# Side-chain replacements in a minibinder against UreE

The target was the urease accessory protein UreE from Vibrio parahaemolyticus, or possibly one domain of it.

Target sequence: MIRFTQVINSEGRDNFTDRENCLIVCLTMDERTKSRLKVCLNNGDEAGLFLPRGTVLKEGDLLQAETGEIALVEAAEEVVSTAFTDDLLLLAKACYHLGNRHVPLQVELGWCRYLHDHVLDDMVKGLGLGVRVERAKYQPEPGAYGGSISGASHGHHHH

The site comprised target strand residues R3, R36, L37, K38 and F50, loop residues M1, K34, S35, R53 and E66, and helical D30. It thus mixed many basic side chains with a few hydrophobic ones.

Starting binder sequence: QSYSDYFGPGDEPDAQELLLVVMDMIERNIDSGKMSPEEAADAFRSEYPEEYESFVRRYGGDDPRELMRAAASGKLTNVEELQAMAKALELLSQ

Predicted complex (target, then binder):
Amino acid sequence: MIRFTQVINSEGRDNFTDRENCLIVCLTMDERTKSRLKVCLNNGDEAGLFLPRGTVLKEGDLLQAETGEIALVEAAEEVVSTAFTDDLLLLAKACYHLGNRHVPLQVELGWCRYLHDHVLDDMVKGLGLGVRVERAKYQPEPGAYGGSISGASHGHHHH
Amino acid sequence: QSYSDYFGPGDEPDAQELLLVVMDMIERNIDSGKMSPEEAADAFRSEYPEEYESFVRRYGGDDPRELMRAAASGKLTNVEELQAMAKALELLSQ
């Protein structure tokens, strides 16, 4: 079994030129949070992720195996709800209410996205947004996975 | 490979994570010839007798080679049994 043990850093990623011929691992959002995971490559082979603890993968990351193989991480399409509006304040309110419920949320200009849930859909529609249920890539905001709030503001407290 | 190479203090791995680790340890230690299936089964039984008996009962046999093959093929699905197997393999690999 191929064992991926490293995520190639941004410099190595920017210098990598053979993306057309590398292996591909397609992972859901939940799978991208696991540092130990059995995965299937696009060539049909099984492989294992043995990444440093706390590693969270994103679309476009490159994994390097012990044996030297390179795999590209792709975000799998999942069943999601995409909430949309032309009203910037309304979108901000929806994101606030979803965040208050600890919903992992992808936030973009004019829309946000969460894993499909009919109860959340009804709440969001009730606020006045449109909601489309679809299969799409799901890449929620960093930190949403653990709910952690950085203490950086406290560590950078200026008088 | 030790258990701490895979999981740190405070980690609570699920059955899928533990299964991957058990498969990796079996491949690296038993399939390589560094230890025998008999040694691994004996360590599992000696150190974690309740987990061993639970797995043997569910699998329906205790032949060491078949038991290790079953563990590596995903027949070992219980978190406690998987963790016990991984720790037993770690003890022998020291």

This 94-residue minibinder had no reliable placement on the target. All structures and changes in binding were computed, and none was measured experimentally. Each mutant was made from and compared with the template, meaning the best design up to that point. Residues below belong to the binder unless assigned to the target.

## 1. D11→Y

Predicted affinity fell with the loop replacement D11→Y. A small acid gave way to a bulky aromatic ring, but neither design had a dependable pose, so contacts could not explain the loss.

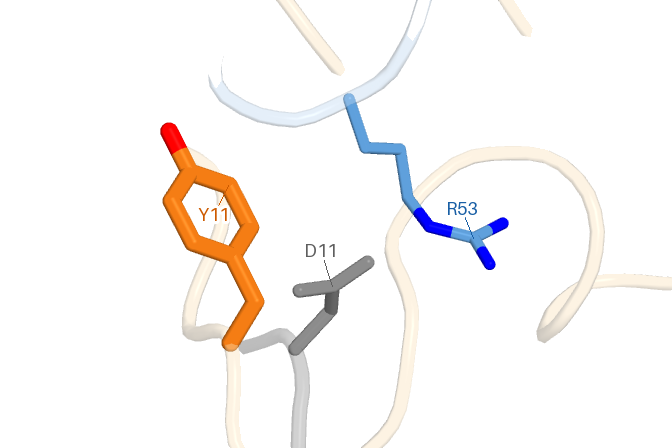
D11→Y near target R53, with the old side chain in gray, the new one in orange and target residues in blue. The close-ups each come from a single predicted structure, whose polar contacts are dashed; a bond that most other predictions lack is treated as absent in the text.

## 2. E27→Y

E27→Y, in helix 1, was predicted to be harmful. Removing an acid may have reduced attraction to the basic site, although the binder's placement remained too uncertain to tell.

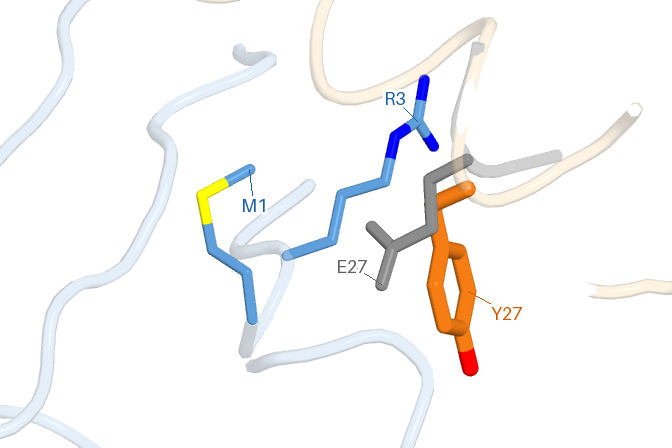
E27→Y with target M1 and R3.

## 3. G8→P

The G8→P mutant was predicted to bind slightly better and became the template. A credible pose emerged, in which this loop proline rested against target R53. Proline restricts a backbone that glycine leaves flexible, so it may have steadied the loop while offering a nonpolar surface to the arginine.

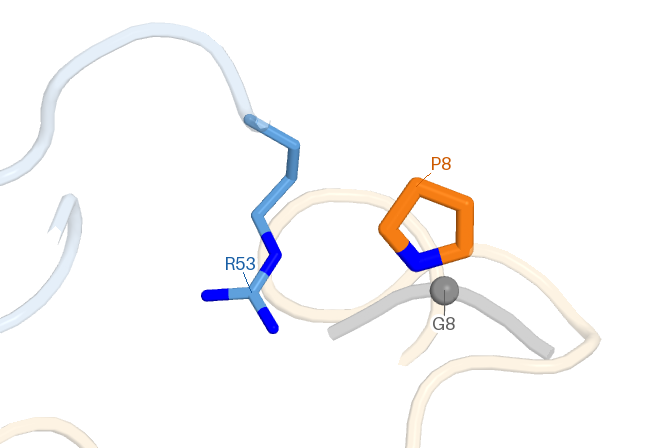
G8→P with target R53.

## 4. L20→A

Predicted affinity rose sharply with L20→A in helix 1. The leucine had touched target M1, R36, L37, K38 and F50, whereas alanine reached only R36 and L37 of that group. The binder shifted, however, bringing F7 against target R53 and both Q16 and E17 against target K34. Leucine had probably propped the helix in a less favorable position, despite its many contacts. A20 was carried forward.

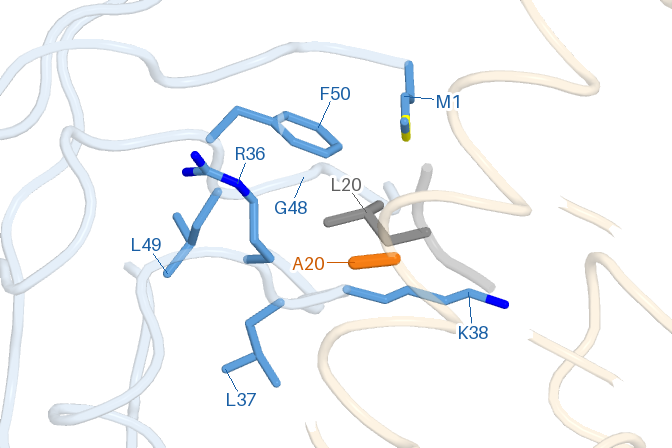
L20→A with target M1, R36, L37, K38 and F50.

## 5. Q16→D and D24→W

Together, Q16→D and D24→W in helix 1 were predicted to destabilize the complex greatly. In the template, Q16 lay against target K34, while D24 contacted target M1 and F50 and formed a salt bridge with target R3. The mutant had no reliable pose. Tryptophan could not supply that charge pair and may have crowded the site, but the two replacements were not tested separately.

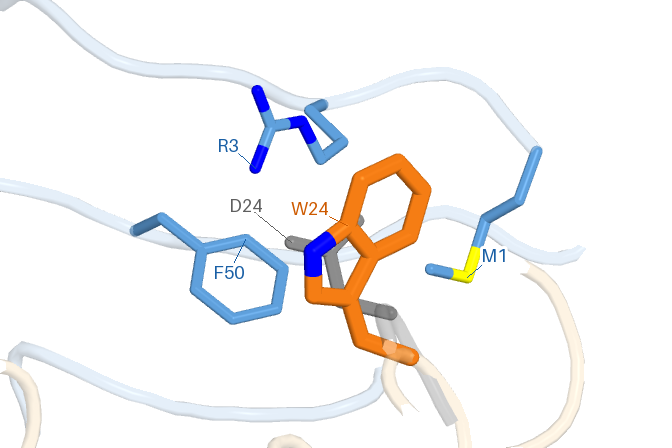
D24→W with target M1, R3 and F50.

## 6. D11→E

D11→E caused a large decrease in predicted affinity. The loop's salt bridge to target R53 survived, and glutamate added packing against that arginine. Elsewhere, A20 gained contact with target F50 and E17 lost contact with target K34. The longer side chain may have nudged the binder out of register, though these modest changes did not fully explain so large a loss.

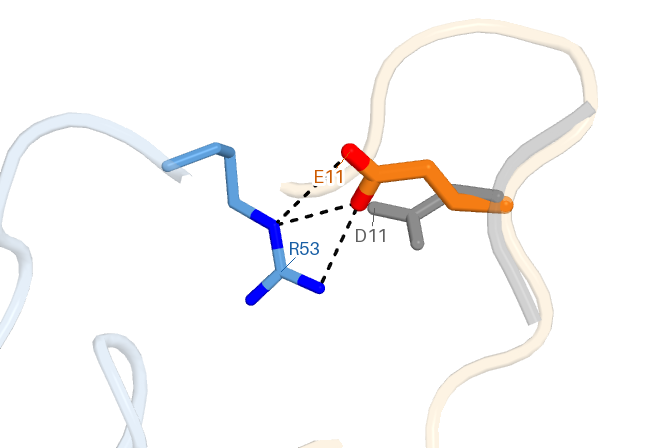
D11→E with target R53.

## 7. P13→D

With P13→D, the mutant was predicted to bind far worse. This loop proline had only grazed target R53, yet no dependable pose remained without it. Its value may have lain in shaping the loop leading into helix 1.

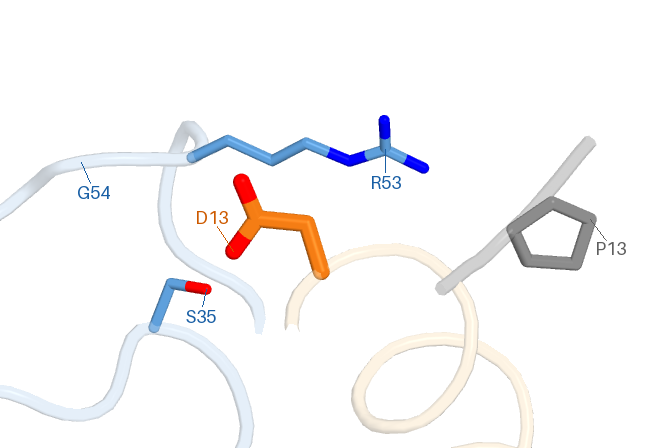
P13→D with target S35, R53 and G54, the old binder superimposed on the new pose.

## 8. E27→Y

On the current template, E27→Y left predicted affinity essentially unchanged and was not adopted. Glutamate had formed a hydrogen bond to the backbone of target M1 and a salt bridge with target R3, whereas tyrosine merely brushed target M1. D24 also lost contact with target M1 and R28 lost its bridge to target E66, while A20 gained contact with target F50. The contacts did not explain why these losses were tolerated. The contrast with mutant 2 suggested that the effect depended on the surrounding sequence.

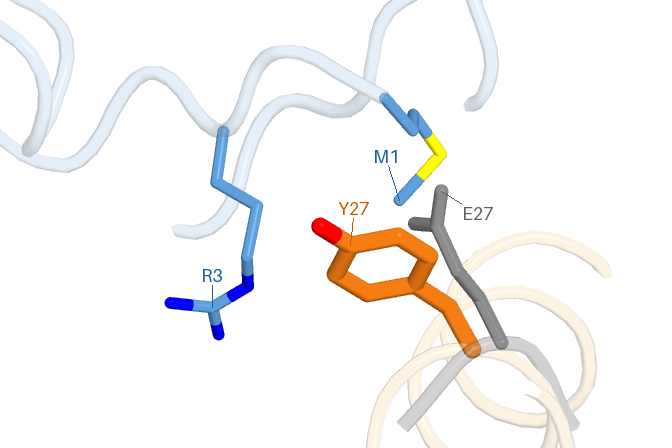
E27→Y with target M1 and R3.

## 9. Y6→D and D24→Y

Predicted affinity dropped steeply when Y6→D was combined with D24→Y. Loop residue Y6 had leaned on target F50 and made a backbone hydrogen bond to target R36, and D24 had paired with target R3. The mutant adopted a different pose, with a backbone hydrogen bond from D6 to target R101, while Y24 hydrogen-bonded to target E141 and lay against target Y145. Losing both an aromatic contact and a salt bridge probably undermined the original arrangement, although neither replacement could be blamed alone.

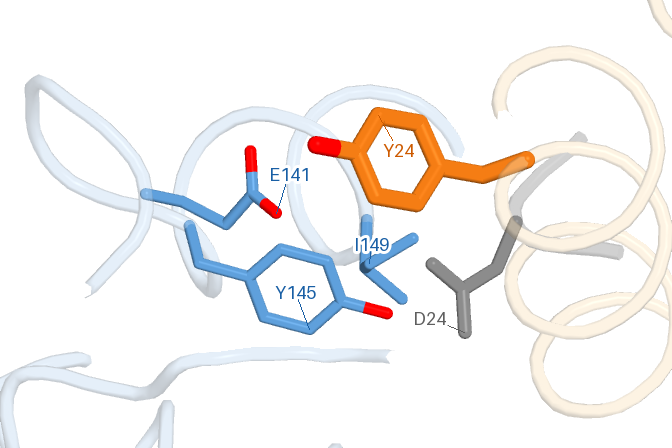
D24→Y with target E141, Y145 and I149, the old binder superimposed on the new pose.

## 10. M23→E

M23→E in helix 1 was predicted to destabilize the complex. Methionine had nestled against target M1 and K38. Glutamate gained a salt bridge to the lysine, but lost target M1 and sat near the acidic target E46. A20 also parted from target R36, and D24 from target M1. Repulsion and reduced nonpolar packing apparently outweighed the new charge pair.

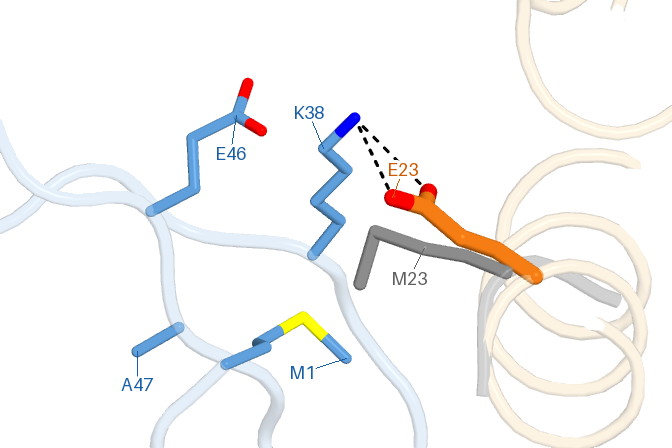
M23→E with target M1, K38, E46 and A47.

## 11. R28→D

R28→D in helix 1 was predicted to be very harmful. Arginine had formed a salt bridge with target E66 and lain alongside target R3 despite their like charges. The mutant could not be placed reliably. Aspartate was probably too short to preserve the packing and may have repelled target E66, even though the wider site was basic.

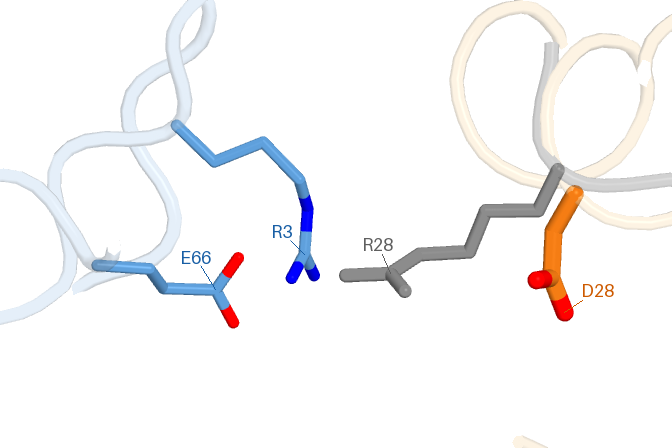
R28→D with target R3 and E66.

## 12. L19→S and N78→S

Predicted affinity increased with L19→S in helix 1 and N78→S in a loop, and both entered the template. Neither position touched the target consistently before or after, and D24 lost its contact with target M1. The contacts therefore did not explain the gain, which could not be assigned to either serine alone.

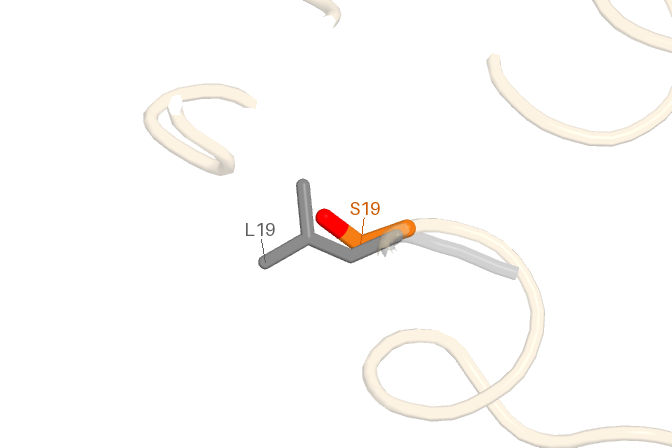
L19→S, with no target residue near enough to be drawn.

## 13. F7→Q

The loop replacement F7→Q lowered predicted affinity greatly. The phenyl ring had rested against target R36 and R53, and with glutamine no trustworthy pose remained. Aromatic faces pack well against arginine, and a flexible polar amide was probably a poor substitute.

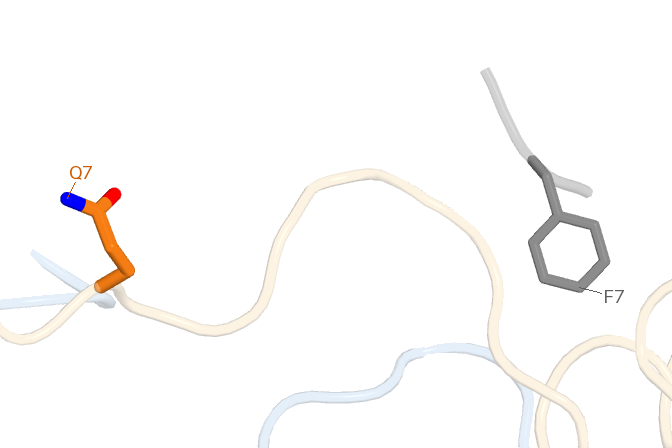
F7→Q, the old binder superimposed on the new pose, with no target residue near enough to be drawn.

## 14. A20→V and R28→Q

The mutant carrying A20→V and R28→Q was predicted to bind much worse. Alanine had touched only target L37, whereas valine also met target R36, K38 and F50. Glutamine lost the bridge to target E66 and scarcely reached target R3. E17 parted from target K34, and M23 from target M1. New hydrogen bonds from Q1 to target R3 and from D14 to target H156 did not compensate, nor did packing of D11 against target R53. Both added bulk at position 20 and loss of the arginine were plausible causes, but their effects were not separated.

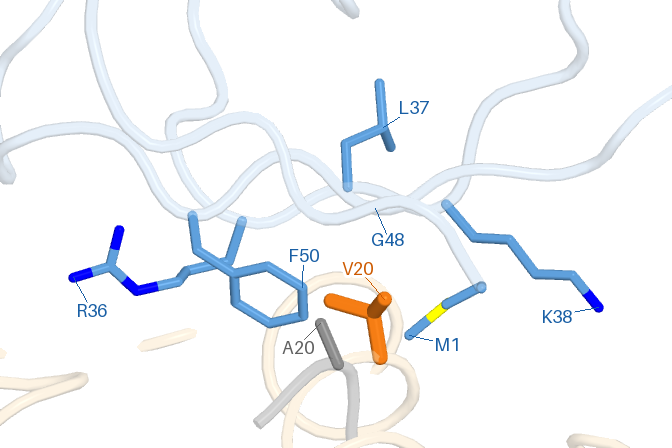
A20→V with target M1, R36, L37, K38 and F50.

## Final design and target preferences

The best design was mutant 12, carrying G8→P, L19→S, L20→A and N78→S. It was predicted to bind far better than the starting binder, with moderate confidence in the modelled interface.

Final binder sequence: QSYSDYFPPGDEPDAQELSAVVMDMIERNIDSGKMSPEEAADAFRSEYPEEYESFVRRYGGDDPRELMRAAASGKLTSVEELQAMAKALELLSQ

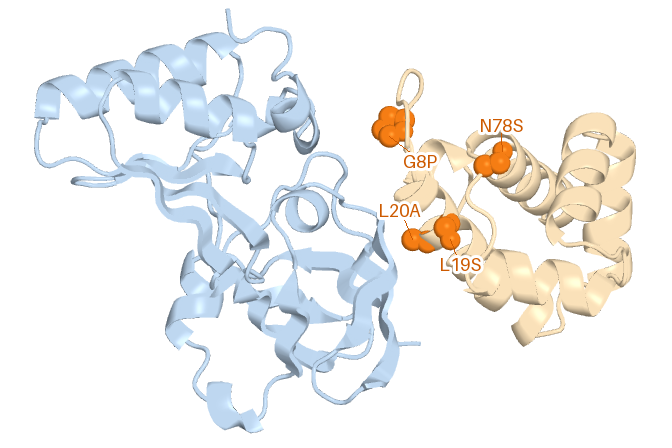
The final complex, with the target in pale blue, the binder in pale orange and side chains that differ from the start as orange spheres.

The N-terminal loop and helix 1 carried the interface. In the loop, the predictions favored aromatic F7 against target R36 and R53, prolines at positions 8 and 13, and the short acid D11 paired with target R53. Y6 covered target F50, although it was never replaced alone. D14 and E17 formed salt bridges with target K34 and R53, respectively, and V21 touched target R36, but none of these was varied.

Along the helix, the predictions favored small A20 against target L37, nonpolar M23 beside target M1 and K38, and basic R28 opposite target E66. An acid at position 24 probably suited target R3, while E27 tolerated tyrosine in one template. The predictions argued against bulk at position 20 and possibly 24, a larger side chain at 11, glutamine at 7, and acids at 13, 23 or 28, despite the site's overall positive charge.